The target is a putative pre-16S rRNA nuclease from the Terrabacteria group.

Target sequence: MSRLLGLDIGEKRIGIAISDAMGWIATPHSVYLRVGYGPDVRHIQQLMQQLGADSVVVGLPRNMDGSLGPSAMKAQAFADKLTEAGIPVTFWDERLSTVSAQRSLIEGGMRRQQRRDTVDKVAAAVILQAYLDAHTNQ

Starting nanobody, numbered sequentially along the chain: QVQLVESGGGLVQAGGSLRLSCAASGITFSILFMAWYRQDPGKQRALVARIYSDGETVYDDSVKGRFTISRDNAKNTVHLQMNSLKPEDTAVYYCNALASEGLPQYWGQGTQVTVSS

Predicted starting complex, target first:
């Protein structure tokens, strides 16, 4: 009965979402400004301990042809550091959810001053919710 | 059922070479990357090298210039050529693959590499 953390990993920011203890609902949590692999991983570890999460779901963006592009490779570089720190990582295909469409709608409807923070943590929640929905039916 | 089967591990003297191979079977989807990880006693798995379907590679700094990863996309196989081996390269090496449909990760059973001084 542990929570999951959902991560939308970018170059400068990580959007963070958290599940409930039963794994039914994903909620946007925060946006973390990246400093470097060491401090970034420690932040995720501390947050997981604080929130009672024991694993993470990482969204991977894919090109139109289904391949992994530079953005996905950078997200994987961070995920490799999480794995080295003992954090279980599951990838979620952003094409199997409405992450891209939700990101576009959110950006188009938002005021400029809060756009980036809201987009990143909502995107993380969309990723995590899609993962939870797929695994609740199992 | 998807299986990753490693081969090529063993005992070798420092300065020697080994070639690890991993074959993926039971996959009907394309594989987005294949990789080699290592695990030392009491530690977590750490990336050694990864190769993407487009040929792009990533190496851990400790093995750059000594190890070369390669893959045959048609056969879903990956190889790790390990040259100039050192005692600190001793570990269990795991094959890893990410498939395109649903992004499941698959892991092999591991193969022991032991480098004697």
């Amino acid at each position: 009965m542990s929570r999951l953390l959902g991560l939308d990993i970018g170059e400068k920011r990580i959007g963070i979402a958290i599940s409930d203890a039963m794994g039914w609902i994903a909620t946007p949590h925060s946006v973390y400004l990246r400093v470097g692999y060491g401090p970034d991983v420690r932040h995720i570890q501390q947050l997981m301990q604080q929130l009672g999460a024991d694993s993470v779901v990482v969204g991977l963006p894919r090109n139109m042809d289904g391949s992994l592009g530079p953005s996905a490779m950078k997200a994987q570089a961070f995920a490799d550091k999480l794995t080295e720190a003992g954090i279980p990582v599951t990838f979620w295909d952003e094409r199997l959810s409405t992450v891209s469409a939700q990101r576009s709608l959110i950006e188009g409807g938002m005021r400029r001053q809060q756009r980036r923070d809201t987009v990143d943590k909502v995107a993380a929640a969309v990723i995590l919710q899609a993962y939870l929905d797929a695994h609740t039916n199992q | 059922q998807v299986q990753l089967v490693e081969s090529g591990g063993g005992l070798v003297q420092a300065g020697g070479s080994l070639r690890l191979s991993c074959a993926a079977s039971g996959i009907t989807f394309s594989i987005l990357f294949m990789a080699w990880y290592r695990q030392d006693p009491g530690k977590q798995r750490a990336l050694v090298a990864r190769i993407y379907s487009d040929g792009e590679t990533v190496y851990d700094d400790s093995v750059k210039g000594r190890f070369t990863i390669s893959r045959d996309n048609a056969k879903n196989t990956v190889h790790l050529q390990m040259n100039s081996l050192k005692p600190e390269d001793t570990a269990v090496y795991y094959c890893n693959a990410l498939a395109s449909e649903g992004l499941p990760q698959y892991w092999g059973q591991g193969t022991q590499v032991t480098v004697s001084s």

All structures and effects on binding described here are computational predictions, not measurements.

## Candidate 1: Y52R

The first edit is Y52R, in the nanobody's CDR2. In the parent, meaning the best design so far, Y52 rests against the target's L68, M73 and Q76 and forms a hydrogen bond with Q76.

Computed binding goes down sharply, and the edit is dropped. The model cannot place this candidate reliably on the target. A flexible, charged arginine is probably a poor substitute for a flat ring beside the nonpolar L68 and M73.

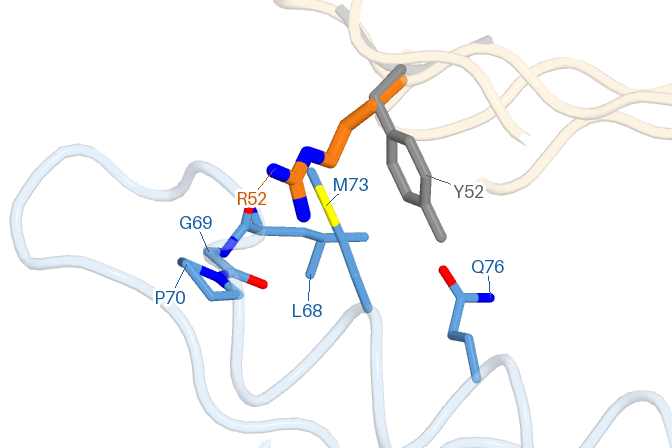
Y52R overlaid on the parent's pose near target L68, M73 and Q76, with the old side chain gray, the new one orange and target residues blue. The close-ups each come from a single predicted structure, whose polar contacts are dashed; some don't hold up in repeat predictions, and the text doesn't count them.

## Candidate 2: F33Y

F33Y adds a hydroxyl to a CDR1 ring that lies against the target's Q76.

The edit is predicted to be harmless but brings no clear gain, so the parent stays. Y33 contacts L68 as well as Q76 and makes a hydrogen bond to the latter. A new hydrogen bond need not pay off, perhaps because both partners give up bonds to water to form it.

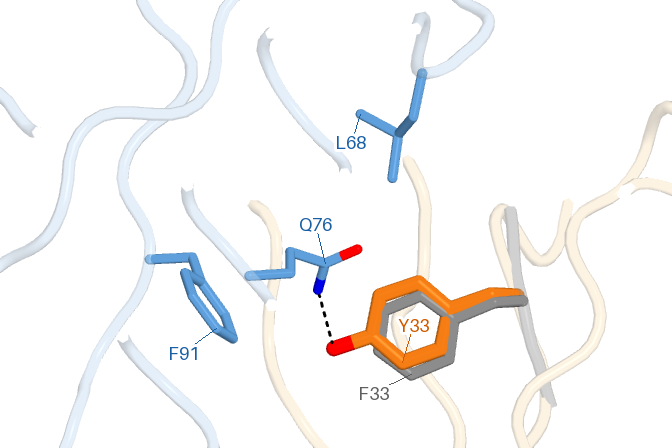
F33Y with target L68, Q76 and F91.

## Candidate 3: T57I

T57I replaces a polar CDR2 residue with a nonpolar one that is also branched. T57 has no consistent contact with the target.

The modelled interface improves, and this candidate becomes the parent. I57 also stays clear of the target, so its contacts do not explain the gain. An indirect effect on CDR2 is possible. In this new parent, the nanobody's F33 reaches target L68 as well as Q76, while Y52 mainly contacts L68 and M73.

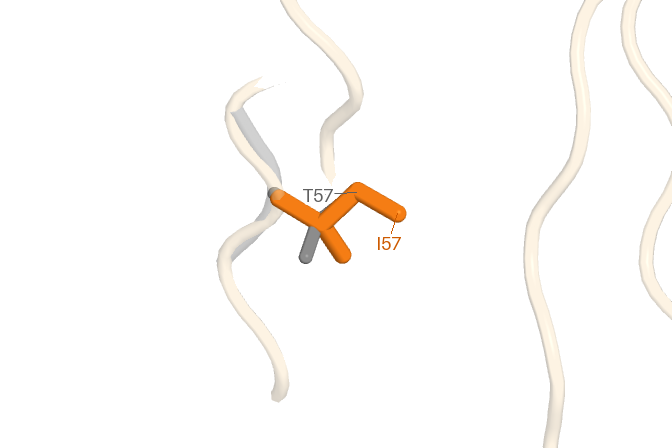
T57I, with no target residue close enough to be drawn.

## Candidate 4: L32I and Y52F

L32I changes the branching of a CDR1 side chain that leans on the target's L68. Y52F removes the hydroxyl from the CDR2 ring beside target L68 and M73.

The predicted effect is strongly negative, and neither edit is kept. No dependable binding geometry emerges. Both edits look conservative, but both alter neighbors of L68, where the fit may be sensitive to shape. Their separate effects are unknown.

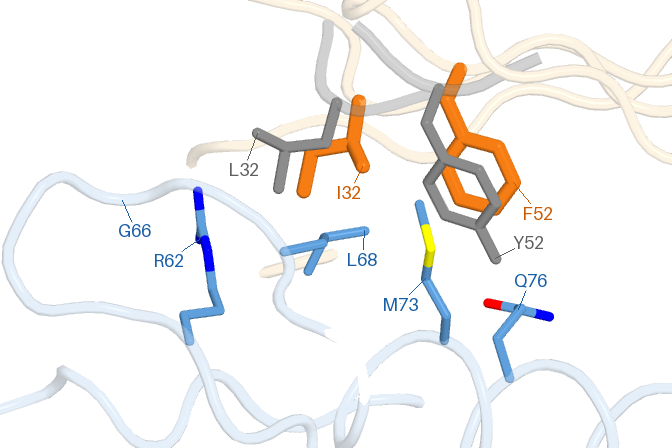
Y52F and L32I with target R62, G66, L68, M73 and Q76.

## Candidate 5: F33T

F33T puts a small polar side chain in place of the CDR1 ring that contacts target L68 and Q76.

The modelled interface deteriorates badly, so the parent keeps F33. The candidate's position on the target becomes uncertain. One reading is that this particular parent relies on the ring, either for contact or to support its own loops.

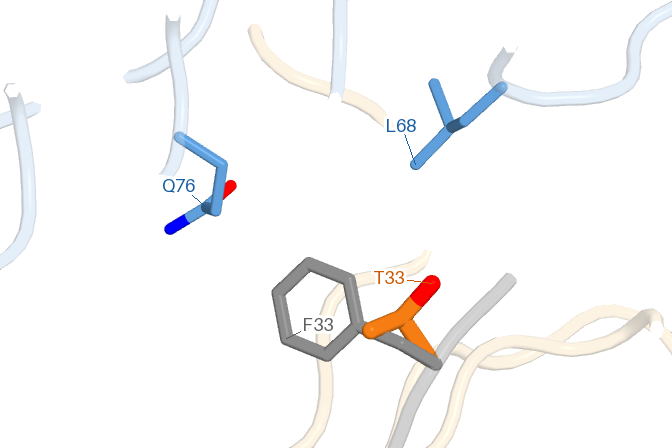
F33T overlaid on the parent's pose, with target L68 and Q76.

## Candidate 6: D54G

D54G removes an acidic CDR2 side chain that only grazes the target's M73.

Computed binding holds about level, and the edit is not carried forward. G54 makes no lasting contact with the target. The aspartate's light touch on M73 appears to contribute little.

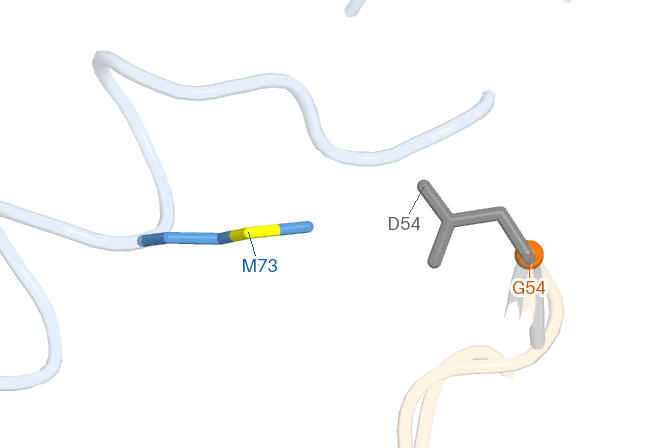
D54G with target M73.

## Candidate 7: Y52D and L98Y

Y52D places a short acid where the tyrosine meets target L68 and M73. L98Y enlarges a CDR3 residue that brushes target L60, L68 and F91.

The pair is predicted to be very harmful and is discarded. The model finds no convincing arrangement of the complex. Aspartate would bring charge to a nonpolar patch, and a tyrosine at 98 might crowd its surroundings. Either could be responsible.

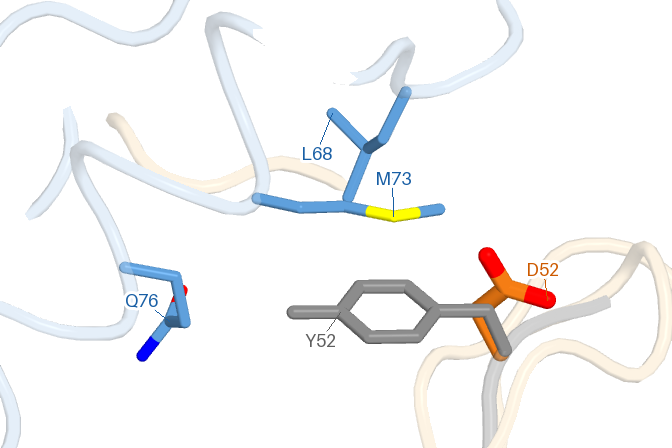
Y52D overlaid on the parent's pose, with target L68, M73 and Q76.

## Candidate 8: F33I and Y52R

F33I and Y52R remove two aromatic rings together. Both contact the target's L68, with F33 also reaching Q76 and Y52 reaching M73.

Computed binding falls steeply, leaving the parent in place. The placement is too uncertain to read new contacts from. Y52R alone had a similar predicted effect in the starting design, so this says little about isoleucine at 33.

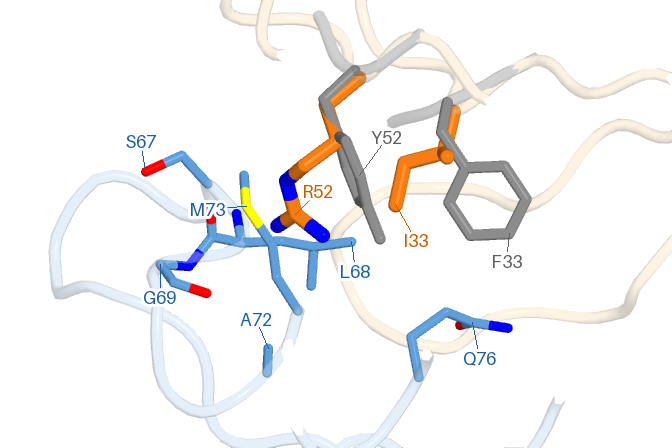
Y52R and F33I overlaid on the parent's pose, with target residues including L68, M73 and Q76.

## Candidate 9: F33N and S100D

F33N swaps the ring beside target L68 and Q76 for a small amide. S100D adds an acid in CDR3, where S100 forms a backbone hydrogen bond with the target's R62.

The modelled interface deteriorates severely, and both edits are left behind. No trustworthy complex is predicted. An aspartate near R62 might seem attractive, but the target's acidic D93 is also close, and a backbone hydrogen bond does not call for a charged side chain. Losing the ring at 33 could equally explain the result.

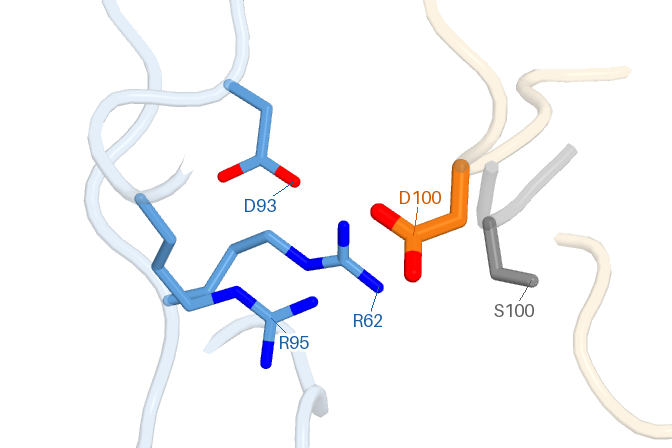
S100D overlaid on the parent's pose, with target R62, D93 and R95.

## Candidate 10: G102D

G102D adds a charged side chain to CDR3 at a glycine that just skims the target's F91.

The predicted effect is large and negative, so G102 stays. D102 establishes no regular contact with the target. Losing so faint a touch hardly explains the drop. Glycine may allow a backbone shape that the loop needs, or the charge may be unwelcome here.

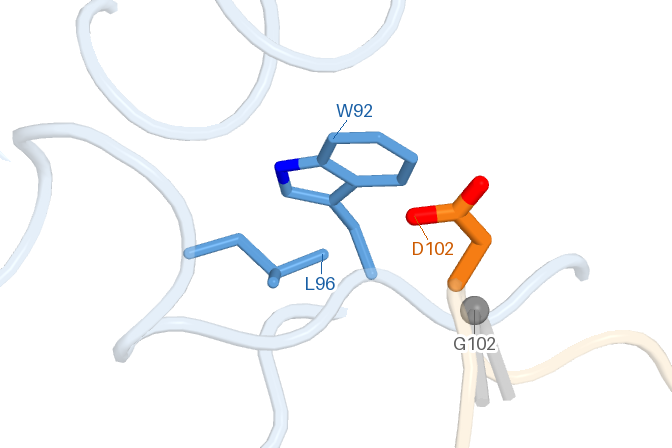
G102D with target W92 and L96.

## Candidate 11: L103W

L103W enlarges a CDR3 residue that nestles among the target's strand residues L60, F91, W92 and D93 and its loop residue R62.

Computed binding goes down heavily, and the edit is rejected. The model no longer settles on a clear docking position. Leucine probably fills this site well already, leaving too little room for a rigid tryptophan.

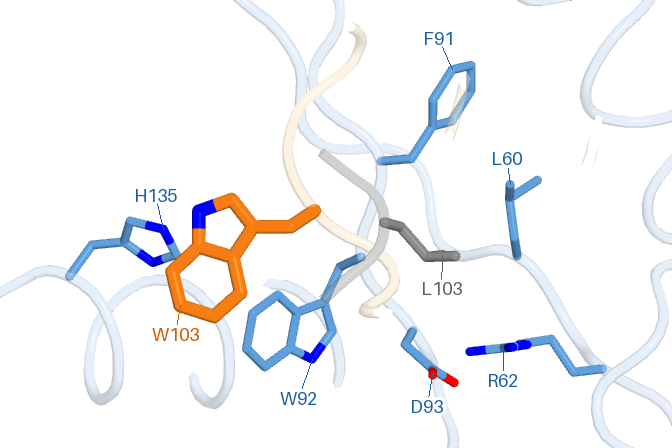
L103W overlaid on the parent's pose, with target L60, R62, F91, W92, D93 and H135.

## Candidate 12: R50E and Y52R

R50E reverses the charge of a CDR2 residue that forms a salt bridge with the target's D80. It comes with Y52R, at the ring beside target L68 and M73.

Together they are predicted to be highly harmful, and the parent is unchanged. The complex cannot be modelled with confidence. Glutamate would be expected to repel D80, but Y52R was already damaging alone, so the cost of the charge reversal is not isolated.

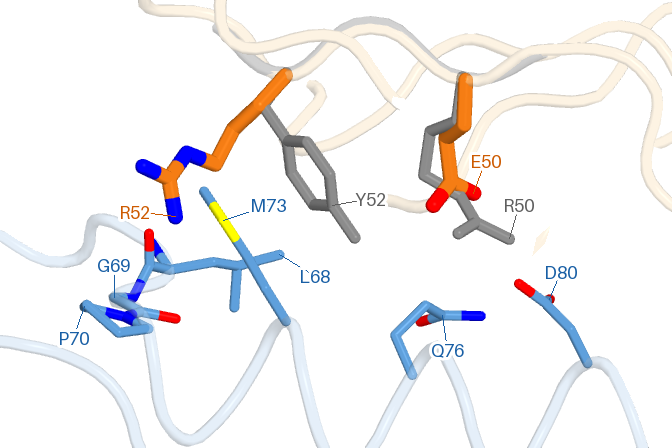
Y52R and R50E overlaid on the parent's pose, with target residues including L68, M73, Q76 and D80.

## Candidate 13: F29S and D54T

F29S shrinks a CDR1 residue that has no persistent contact with the target. D54T neutralizes the CDR2 aspartate at the edge of target M73.

Computed binding goes up, and both edits join T57I in the new parent. S29 remains out of contact, while T54 lightly touches the target's loop residues S67 and L68. Removing the charge is unlikely to be the whole reason, since D54G made no clear difference. Threonine may suit this edge, or S29 may let CDR1 settle differently, and neither edit can take the credit alone.

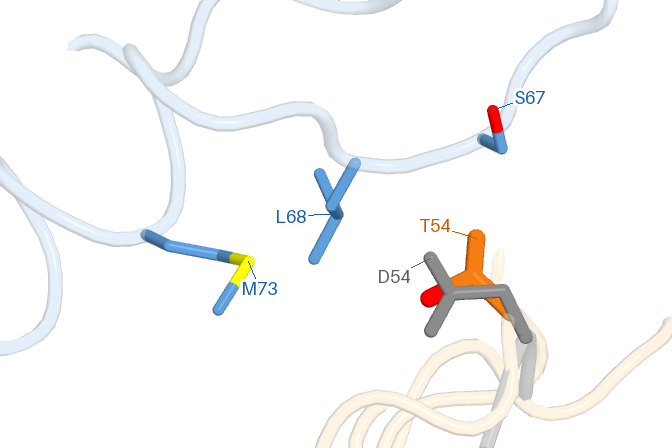
D54T with target S67, L68 and M73.

## Candidate 14: F33T

F33T returns, now in a parent carrying S29 and T54. The F33 ring still lies against target L68 and Q76.

This time the edit is predicted to be helpful, and the candidate becomes the parent. T33 makes only glancing contact with L68 and Q76, so added contact does not explain the gain. The same edit was strongly unfavorable in candidate 5, and the two backgrounds differ only at 29 and 54. Those changes may rearrange the loops enough to make the ring dispensable.

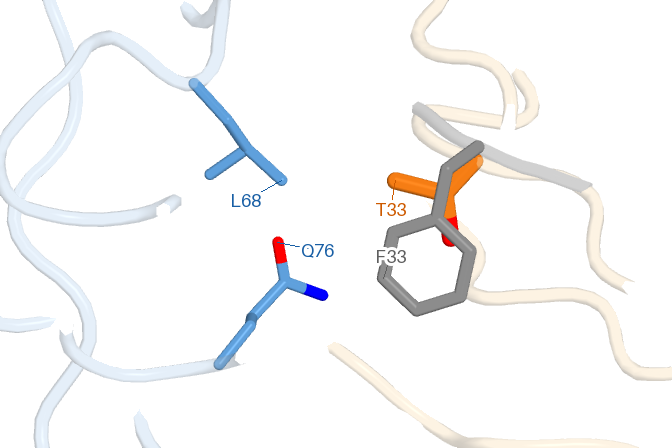
F33T with target L68 and Q76.

## Candidate 15: Y52N

Y52N substitutes a small, neutral amide for the tyrosine. In the current parent, Y52 contacts target L68, M73 and Q76 and forms a hydrogen bond with Q76.

The modelled interface deteriorates, so Y52 is retained. N52 only brushes L68 and M73, and the bond to Q76 is gone. Asparagine is probably too short and polar to cover this patch as the ring does.

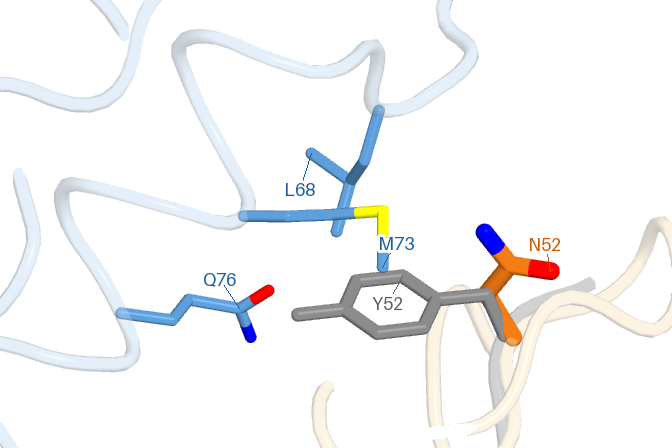
Y52N with target L68, M73 and Q76.

## What the predictions favor

The best design is candidate 14, carrying F29S, F33T, D54T and T57I. Its interface is modelled with confidence, and its predicted binding is far better than that of the start.

Final sequence: QVQLVESGGGLVQAGGSLRLSCAASGITSSILTMAWYRQDPGKQRALVARIYSTGEIVYDDSVKGRFTISRDNAKNTVHLQMNSLKPEDTAVYYCNALASEGLPQYWGQGTQVTVSS

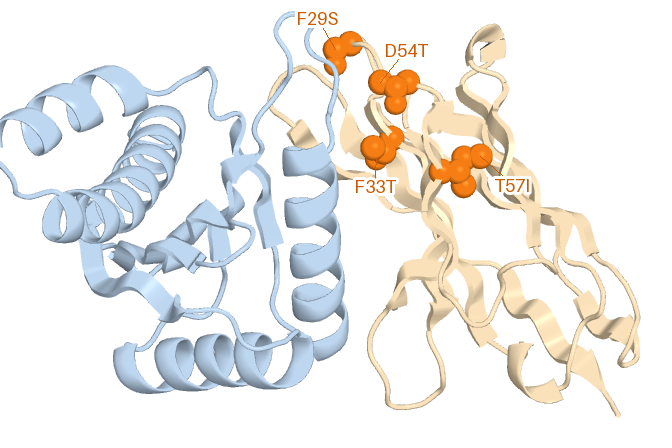
The final complex, with the target pale blue, the nanobody pale orange and side chains that differ from the start as orange spheres.

Around the target's L68, M73 and Q76, the predictions favor tyrosine at nanobody position 52, offering both a broad ring and a hydrogen bond. Every candidate that replaces it fares worse. The nanobody's L32 also covers L68, and E56 lies against M73.

The target's helical D80 is met by a salt bridge from R50, a hydrogen bond from Y37 and contact from L47, which argues for keeping a positive charge and a hydrogen bond donor there. Framework residues Q44 and A46 rest against target E84, although no candidate tests them.

On the target's strands, the predictions favor a medium-sized nonpolar side chain, L103, against L60, F91, W92 and D93. Glycine is preferred to aspartate at 102, while Q105 contacts target F91 and S100 makes a backbone hydrogen bond to target R62.

The predictions argue against charged or small residues at 52, tryptophan at 103 and an acid at 102. The gains come from positions that end up touching the target lightly or not at all, and they can depend on each other: threonine at 33 is favored only in the background carrying S29 and T54.